Scientist: The target is the Activator of Hsp90 ATPase homologue 1/2-like C-terminal domain-containing protein, from Pseudomonadota.
Target sequence: MAQRTEALKLRDDELFITRSFDAPLSIVWRMWQEPEHMIRWWGPEGFTVTDLSSDFRPGGAWRVGMTSSMFPKSWSSGEYLEIEPQKRIVLSFAWDDDSGETVPTTITVQFEERAGRTTQHFHQTPFTSVASRDSHVGGWNSLFNKEEQYAAALAKGIQLPQLT
Starting binder, 69 residues: MERLKAALEREGLSDEQKETVLSIFLAVFPDGNDENIPQEQLEFIAELGKAGDEDQAWWFIDELHRHNR

Backbone model:
């Protein structure tokens, strides 16, 4: 009897990043949904988001401008393709410059909650090269470090609503 | 790639750290040409490599390439 081996491999044109947050799903969801939260964690470490607009609905557009001491402003943008409340967001992503990355990729973010903690599954495809994919892995991981910090801080702020 | 190599040496990266940074750089800049990169940006790449910040090194080098096309 021939032994069958099934290889499950990451394709060269996609990335997956899974993160868990010490915050309930309602908090993490609002961080994506609400521009006043999104601006606080969006952008890799060392970059400042200076411009953000987001129309959080199917067919809505989003756009982010960010800068650092080392670079002129970079713009990224896309549209929300699907929104299933507190479960899934599907959005397009492209850089606004003339780079080879002006062709949109599709991002799918899926959420699950267990014992008051949120797990976020982030998928993006298709990249034009492995180097571009690996660069975006780097950028997203850096950004998700900020998301983790902000989620924990915001959850503490939710626990102190009487201060307003 | 000699300007980048010099920056890595000045920052005191280990041989392993240098190899990692140089492989990232060549993946993004296949011709290895660093002649038009401002010195400040080369030094920052070296700092990222020294700190072991591989994710930021990938992102920064690709961002550099996007702005130098």
């Amino acid at each position: 009897m021939a032994q069958r081996t099934e290889a499950l491999k990451l394709r060269d044109d996609e990335l997956f990043i899974t993160r868990s947050f010490d915050a309930p799903l309602s908090i993490v969801w609002r961080m994506w949904q609400e521009p006043e939260h999104m601006i606080r964690w969006w952008g890799p470490e060392g970059f400042t988001v200076t411009d953000l607009s987001s129309d959080f609905r199917p067919g809505g557009a989003w756009r982010v401008g960010m800068t650092s001491s080392m670079f002129p402003k970079s713009w990224s943008s896309g549209e929300y393709l699907e929104i299933e409340p507190q479960k899934r967001i599907v959005l397009s992503f492209a850089w606004d410059d003339d780079s080879g990355e002006t062709v949109p990729t599709t991002i799918t973010v899926q959420f699950e909650e267990r014992a008051g903690r949120t797990t976020q599954h982030f998928h993006q495809t298709p990249f034009t090269s492995v180097a571009s994919r690996d660069s975006h892995v780097g950028g997203w991981n850096s950004l998700f470090n900020k998301e983790e910090q902000y989620a924990a801080a915001l959850a503490k702020g939710i626990q102190l609503p009487q201060l307003t | 790639m000699e300007r980048l190599k010099a920056a890595l040496e000045r920052e005191g990266l280990s041989d392993e750290q240098k190899e990692t940074v140089l492989s990232i750089f060549l993946a993004v800049f296949p011709d290895g040409n660093d002649e038009n990169i401002p010195q400040e940006q080369l030094e920052f790449i070296a700092e990222l490599g020294k700190a072991g910040d591989e994710d930021q090194a990938w992102w920064f080098i690709d961002e550099l390439h996007r702005h130098n096309r």
Every structure and every outcome we discuss here is computed, not measured. The first mutant is R66L. In the starting design, the binder's Arg66, on helix 4, lies against the target's Trp95. How does leucine do there?

Colleague: R66L is inferior by the score, so the starting design remains the current lead. The model settles on no reliable placement for Leu66. A likely reason is that leucine is shorter than arginine and has no charge.

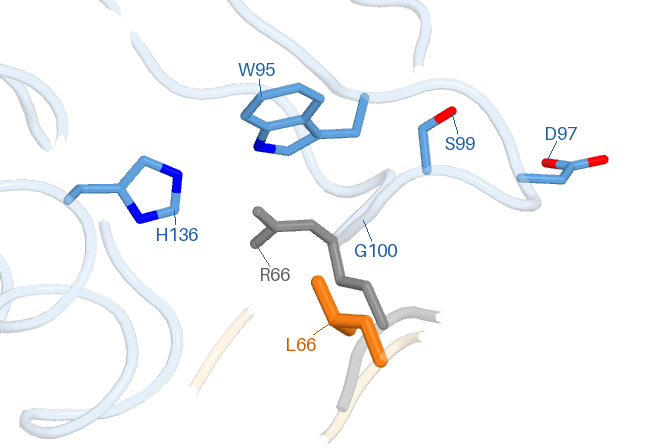
Close-up of R66L, with the binder's old side chain in gray, the new one in orange and the target's residues, including Trp95 and Asp97, in blue. These views use one predicted model apiece and draw its polar contacts as dashes; the text counts only contacts that most of the models share.

Scientist: Next is Q41N + D62E + H67R. The binder's Gln41, on helix 3, hydrogen-bonds to the backbone of the target's Met70. On helix 4, Asp62 touches the target's Ser135, and His67 rests against its Phe71 and Pro72.

Colleague: This mutant is a poorer predicted binder, and the lead is unchanged. None of the three new side chains gets a trustworthy position. Asn41 may be too short to keep the bond glutamine makes, but with three edits made together, none can be singled out.

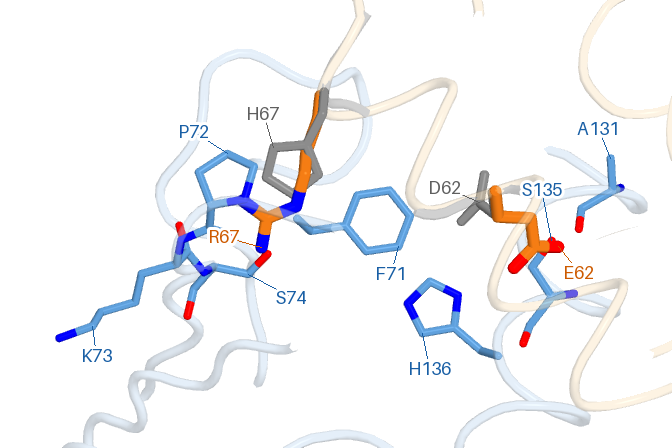
Close-up of H67R and D62E laid onto the earlier design's pose, with the target's Phe71, Pro72, Ser135 and His136 among the residues drawn.

Scientist: What about D62F alone? It replaces that same Asp62, whose one contact is the target's Ser135.

Colleague: D62F outperforms the lead in silico by a wide margin and becomes the current lead. Phe62 reaches the target's Glu101, Ser135 and His136. Nearby, the binder's Arg66 gains a salt bridge with the target's Asp97, while Trp59 loses Met66 and Glu63 loses a hydrogen bond to Ser74. The gain probably comes from phenylalanine's larger, nonpolar surface, where aspartate is small and charged.

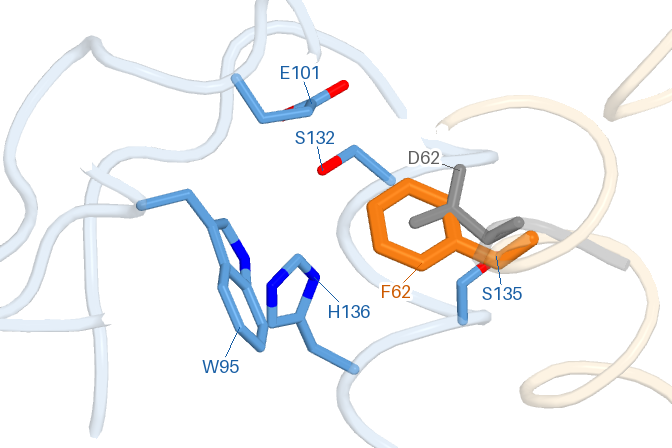
Close-up of D62F, with the target's Glu101, Ser132, Ser135 and His136 among the residues drawn.

Scientist: On that lead, the next mutant is A27I + Q41R + F62N. The binder's Ala27, on helix 2, only grazes the target's Ala131. Gln41 still bonds to the backbone of Met70, and Phe62 has the contacts you just listed.

Colleague: It comes out far behind in the prediction, so D62F stays in the lead. No new side chain is placed with confidence. Asparagine is smaller and more polar than phenylalanine, which may hurt at 62, though the other two edits could share the blame.

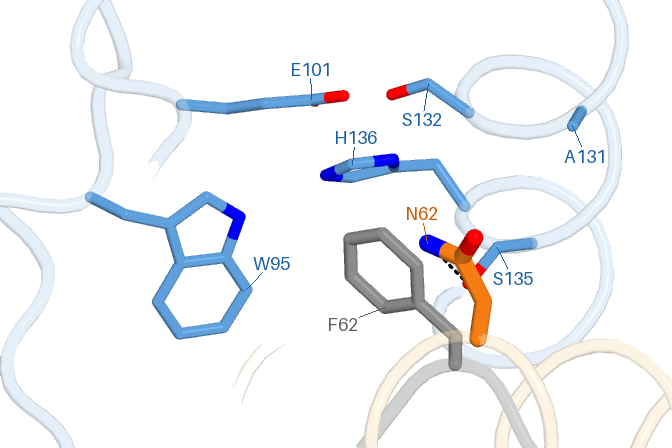
Close-up of F62N, with the target's Glu101, Ala131, Ser135 and His136 among the residues drawn.

Scientist: Now W59Y. The binder's Trp59, in the middle of helix 4, sits against the target's Pro44, Phe47, Trp95 and Gly139.

Colleague: W59Y is inferior by the score, and the lead holds. Tyr59 keeps Pro44, Phe47 and Gly139 but loses Trp95. The backbone of the binder's Trp58 picks up a hydrogen bond to the target's Ser135, which evidently doesn't make up the difference. My inference is that the lost aromatic contact matters, and that tyrosine's hydroxyl suits this mostly nonpolar patch poorly.

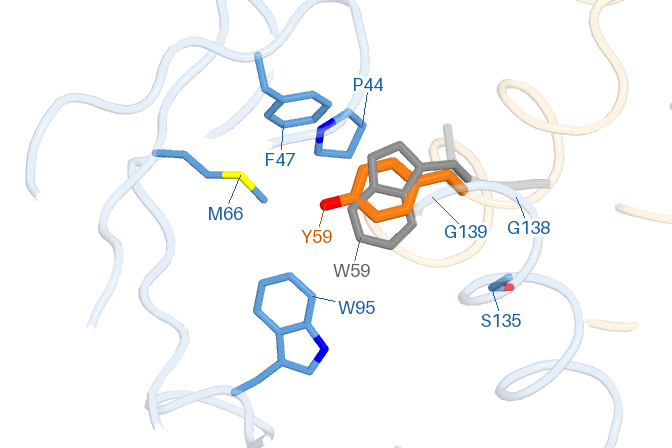
Close-up of W59Y, with the target's Pro44, Phe47, Trp95 and Gly139 among the residues drawn.

Scientist: Then E63R. The binder's Glu63, also on helix 4, lies against two target phenylalanines, Phe47 and Phe71.

Colleague: E63R underperforms in silico and is dropped. Arg63 keeps Phe71, hydrogen-bonds to the target's Ser74 and forms a salt bridge with its Asp97, but it loses Phe47. The backbone of Trp58 also gains a bond to Ser135. Despite the new polar contacts the prediction falls, perhaps because a charged side chain is a poor match for a pair of phenylalanines.

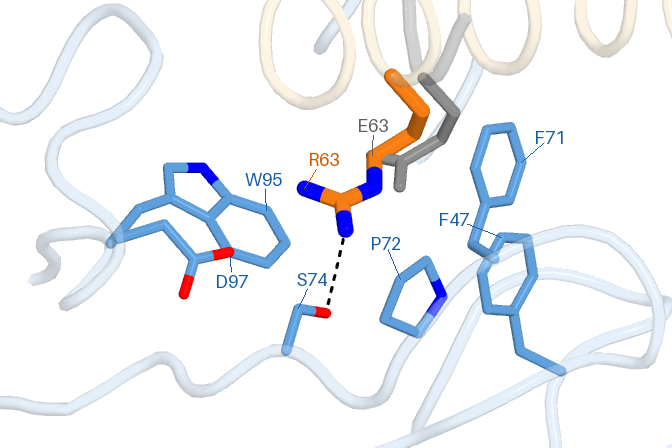
Close-up of E63R, with the target's Phe47, Phe71, Ser74 and Asp97 among the residues drawn.

Scientist: The next mutant is E63W + R66N + H67W. Glu63 is as before. The binder's Arg66 now touches the target's Trp95, Ser99 and Glu101 and pairs with Asp97, and His67 rests on Phe71 and Pro72.

Colleague: It is a poorer predicted binder, and the lead stays put. Trp63 spreads over the target's Phe47, Phe71, Ser74, Trp95 and Ser99, and Trp67 keeps both of histidine's contacts. The binder's Gln56 bonds to Glu45, and its Trp59 adds Ser135 and His136. Asn66, however, only grazes Ser99 and Gly100. Asparagine has no charge to pair with Asp97, which may outweigh the added surface, but the edits aren't separated.

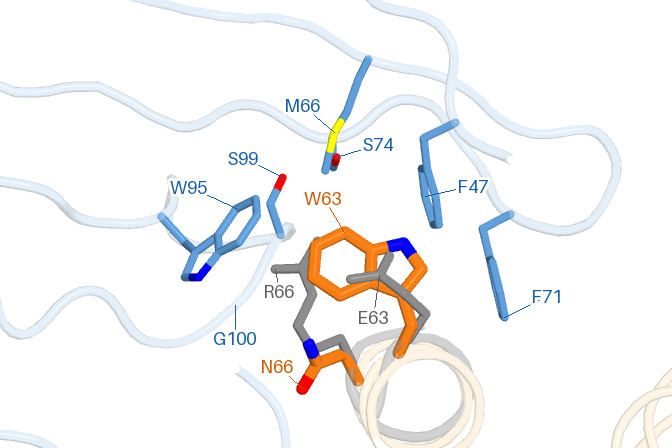
Close-up of E63W and R66N, with the target's Phe47, Phe71, Trp95 and Ser99 among the residues drawn.

Scientist: Next is Q56N. The binder's Gln56, on helix 4, hydrogen-bonds to the backbone of the target's Glu45 and to Ser142.

Colleague: Q56N is superior by the score and joins D62F in the current lead. Asn56 still bonds to Glu45 and Ser142, while the binder's Trp58 loses its contact with Ala131. The two side chains carry the same amide, and asparagine is simply shorter. The contacts don't explain the improvement.

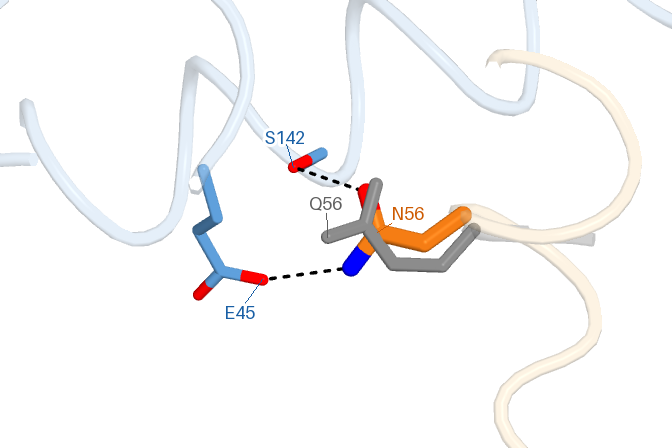
Close-up of Q56N, with the target's Glu45 and Ser142 drawn.

Scientist: Now F60Q. The binder's Phe60, on helix 4, lies against the target's Met70 and Phe71.

Colleague: F60Q falls far behind in the prediction, and the lead is unchanged. Gln60 has only slight contact with the target's Glu45, Phe47 and Phe71. Asn56 loses both of its hydrogen bonds, although the binder's Gln41 now reaches Phe71. Glutamine is polar and lacks the aromatic ring, so it probably makes a weak partner for methionine and phenylalanine.

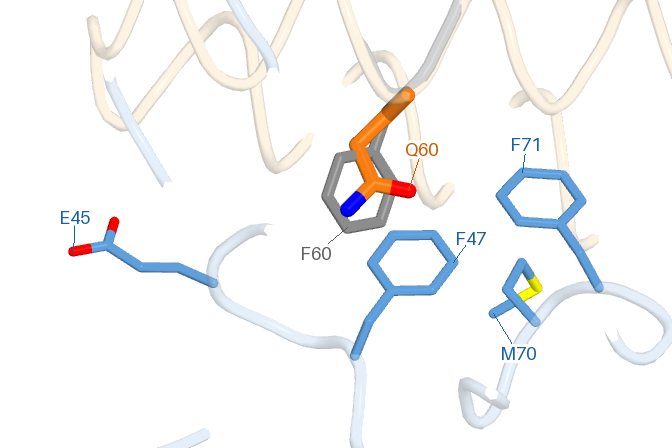
Close-up of F60Q, with the target's Glu45, Phe47, Met70 and Phe71 drawn.

Scientist: The next mutant is V28Y + F44W + W59D. The binder's Val28, on helix 2, just meets the target's Ser135. Phe44, on helix 3, covers Met70, and Trp59 holds Pro44, Phe47, Trp95 and Gly139.

Colleague: It is a far poorer predicted binder, so the lead remains. Tyr28 touches the target's Ala131, bonds to its backbone and also bonds to Ser135. Trp44 keeps Met70. Asp59 retains only Pro44 and Gly139. Around them, Trp58 and Gln41 gain contacts while Glu40 loses Met70. A small, charged aspartate facing aromatic residues is the likeliest problem, but the edits came as a set.

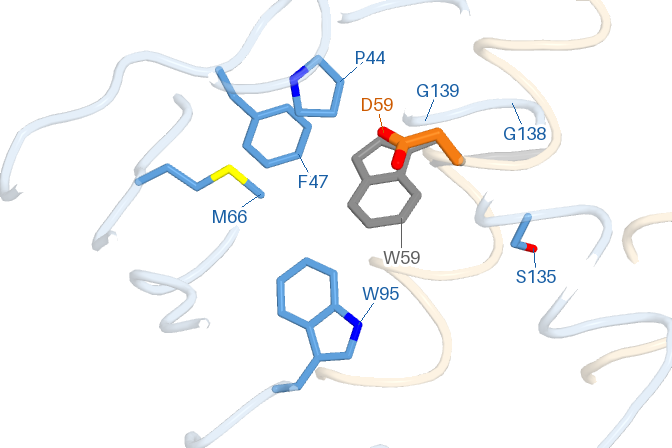
Close-up of W59D, with the target's Pro44, Phe47, Trp95 and Gly139 among the residues drawn.

Scientist: What does D55T do? The binder's Asp55, on helix 4, sits against the target's Gly138 and Asn141.

Colleague: D55T is inferior by the score and isn't carried forward. Thr55 keeps both contacts and adds the target's Ser142, and the binder's Trp59 regains Met66. Nothing in those contacts accounts for the drop.

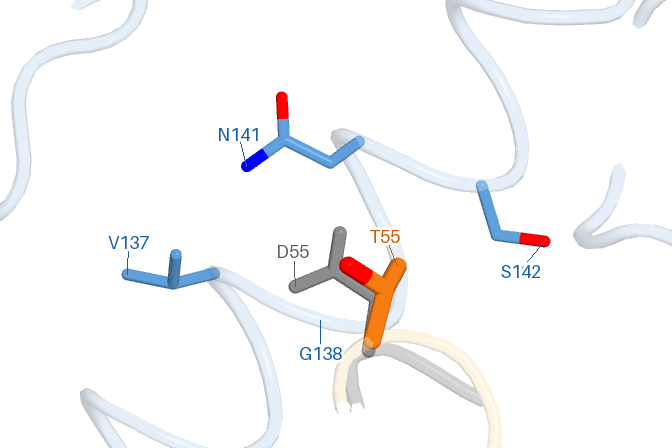
Close-up of D55T, with the target's Val137, Gly138, Asn141 and Ser142 drawn.

Scientist: Then Q41Y + W58Y + F62H. Gln41 bonds to the backbone of the target's Met70. The binder's Trp58 lies against Asp134 and Ser135, and Phe62 now covers Glu101, Ser132, Ser135 and His136.

Colleague: This mutant underperforms badly in silico, and the lead stands. Tyr41 keeps the backbone bond and also covers Met70, and Tyr58 keeps both of tryptophan's contacts. His62 bonds to Ser135 and still touches Ser132, but loses Glu101 and His136. Elsewhere, the binder's Glu63 loses Phe47 and its Arg69 loses Ser99. Histidine is smaller and more polar than phenylalanine, a plausible cost that can't be isolated here.

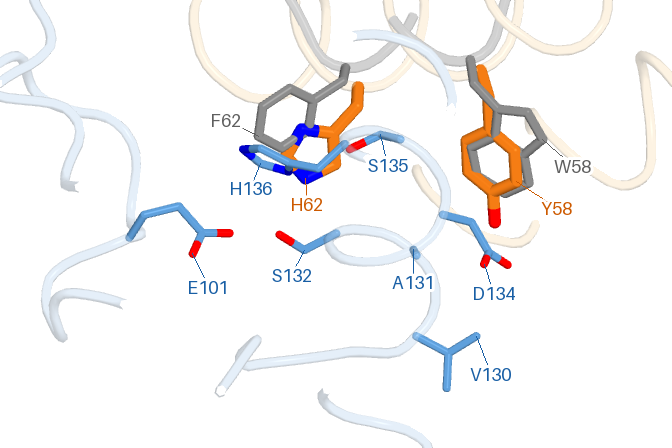
Close-up of F62H and W58Y, with the target's Glu101, Asp134, Ser135 and His136 among the residues drawn.

Scientist: Back to position 63, with E63L. Glu63 still faces the target's Phe47 and Phe71.

Colleague: E63L comes out ahead in the prediction, and the lead now carries D62F, Q56N and E63L. Leu63 touches the same two phenylalanines. The partners haven't changed, so the likely difference is character: leucine is nonpolar, as they are, and glutamate is charged.

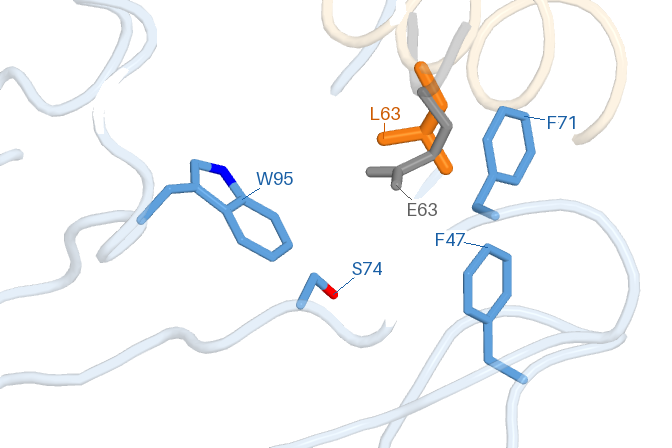
Close-up of E63L, with the target's Phe47, Phe71, Ser74 and Trp95 drawn.

Scientist: Next, A27I + D55Q + F62A. Ala27 grazes the target's Ala131, Asp55 meets Gly138 and Asn141, and Phe62 covers Ser132, Ser135 and His136.

Colleague: It is inferior by a wide margin on the score, and the lead is kept. The model offers no dependable position for any of the three replacements. Alanine gives up most of phenylalanine's nonpolar surface, which may contribute, but the edits can't be told apart.

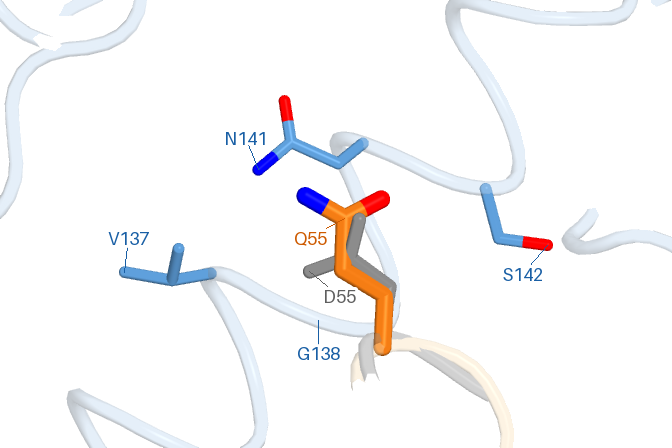
Close-up of D55Q laid onto the earlier design's pose, with the target's Val137, Gly138, Asn141 and Ser142 drawn.

Scientist: And A27G by itself, at that same light contact with Ala131?

Colleague: A27G is a poorer predicted binder, leaving the lead as it was. Gly27 grazes Ala131 just as alanine does, and the binder's Arg69 loses Ser99. With so little contact at stake, the cause may lie within the binder, since glycine makes a helix more flexible.

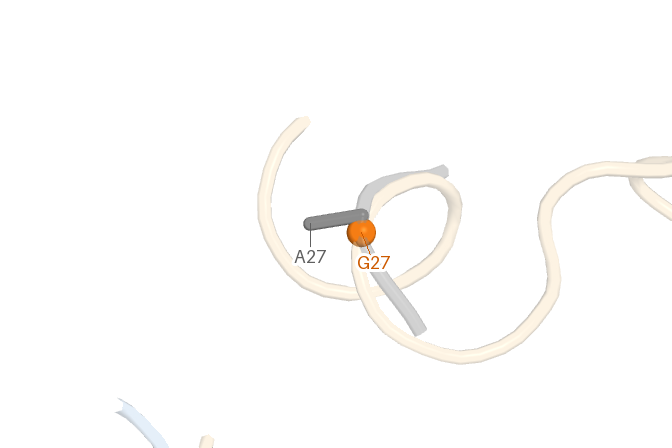
Close-up of A27G, where no target residue is close enough to be drawn.

Scientist: Now E40K + L63M + L64A. The binder's Glu40, on helix 3, has a marginal contact with the target's Met70. On helix 4, Leu63 touches Phe47 and Phe71, and Leu64 touches Phe71.

Colleague: It outperforms the lead in silico, so all three edits are carried forward. Lys40 bonds to the backbone of the target's Ser69 and lies along Met70. Met63 keeps both phenylalanines, while Ala64 has only a trace of contact with Phe71. The binder's Gln41 gains Phe71 and its Phe60 gains Phe47, whereas Trp59 loses Ser135 and His136, and Phe62 loses Ser132. Lysine's new contacts may help, but credit belongs to the set.

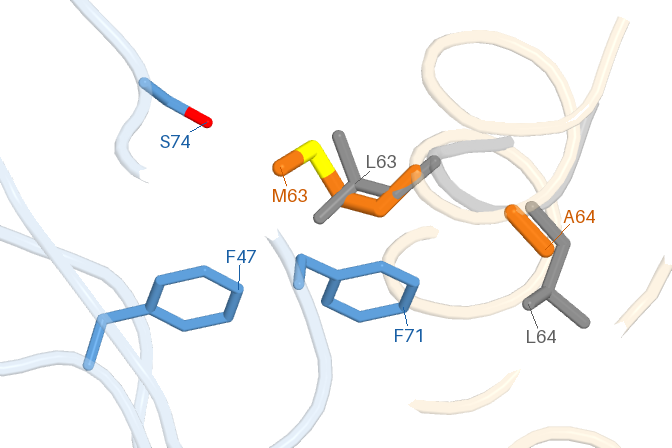
Close-up of L63M and L64A, with the target's Phe47, Phe71 and Ser74 drawn.

Scientist: What about W59F, where Trp59 touches the target's Pro44, Phe47, Trp95 and Gly139?

Colleague: W59F is level with the lead on the score, so it doesn't replace it. Phe59 keeps all four contacts and adds Met66. Phenylalanine is smaller but still aromatic and nonpolar, which probably explains why so little changes.

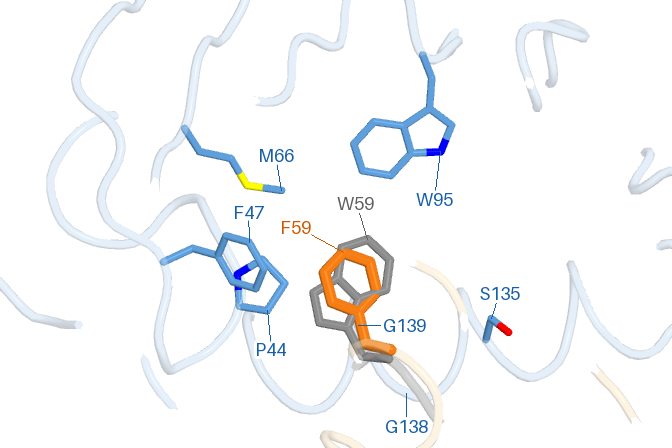
Close-up of W59F, with the target's Pro44, Phe47, Met66 and Trp95 among the residues drawn.

Scientist: And W58K? Trp58 lies against the target's Asp134 and Ser135.

Colleague: W58K comes out behind in the prediction, and the lead stays. Lys58 loses both side-chain contacts and keeps only a hydrogen bond from its backbone to Ser135. Lysine has no aromatic surface to replace tryptophan's, and no salt bridge with Asp134 appears in the model.

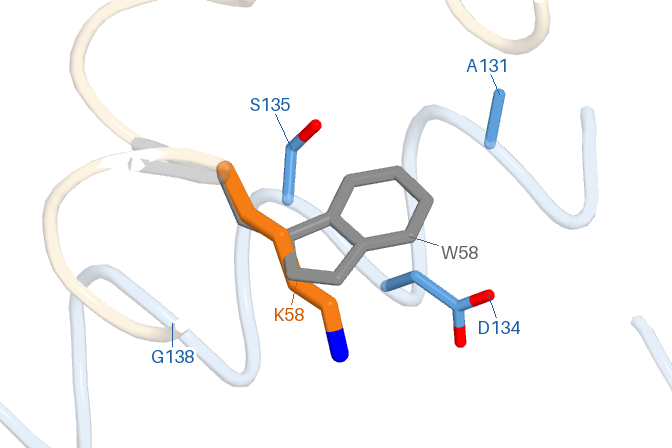
Close-up of W58K, with the target's Ala131, Asp134, Ser135 and Gly138 drawn.

Scientist: So which design is best overall, and what does this target want from a binder?

Colleague: The best is the lead from E40K + L63M + L64A. Relative to the start it carries E40K, Q56N, D62F, E63M and L64A, and it is a far better predicted binder.
Best design: MERLKAALEREGLSDEQKETVLSIFLAVFPDGNDENIPQKQLEFIAELGKAGDEDNAWWFIFMAHRHNR

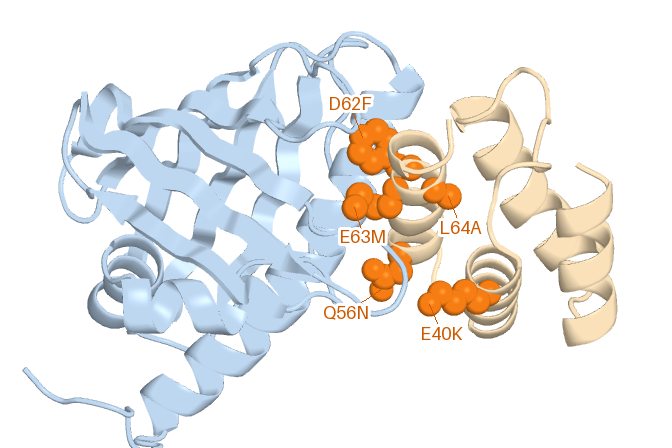
The whole final complex, with the target in pale blue, the binder in pale orange and the side chains that differ from the start as orange spheres.

Colleague: The predictions favor a helix 4 that presents a mostly nonpolar, aromatic face. Position 62 wants phenylalanine against the target's Ser135 and His136. Aspartate is much poorer there, and asparagine, histidine and alanine appear only in mutants that fall far behind. Position 60 also wants phenylalanine, near Phe47, Met70 and Phe71, and polar glutamine is costly. Position 59 accepts tryptophan or phenylalanine beside Phe47 and Trp95, but tyrosine is poorer and aspartate appears only in a losing set.

Position 63 favors leucine over glutamate between Phe47 and Phe71. Methionine also serves in a winning set, while arginine does worse. Position 58 favors tryptophan over lysine.

Polar side chains matter at the edges. Arginine at 66 is favored near Trp95 and Asp97, and leucine is poorer. Asparagine at 56 beats glutamine while bonding to Glu45 and Ser142. Aspartate at 55 beats threonine, for reasons the contacts don't show. Glutamine at 41 bonds to Met70's backbone, but its replacements were only tried alongside other edits. Lysine at 40 looks useful near Ser69 and Met70, with the same caveat.

What to avoid, then, is putting polar or charged groups against the target's Phe47, Met70 and Phe71, giving up the charge at 66, or placing glycine at 27 in helix 2. More contacts alone are no guide: D55T and E63R both add some and still score worse.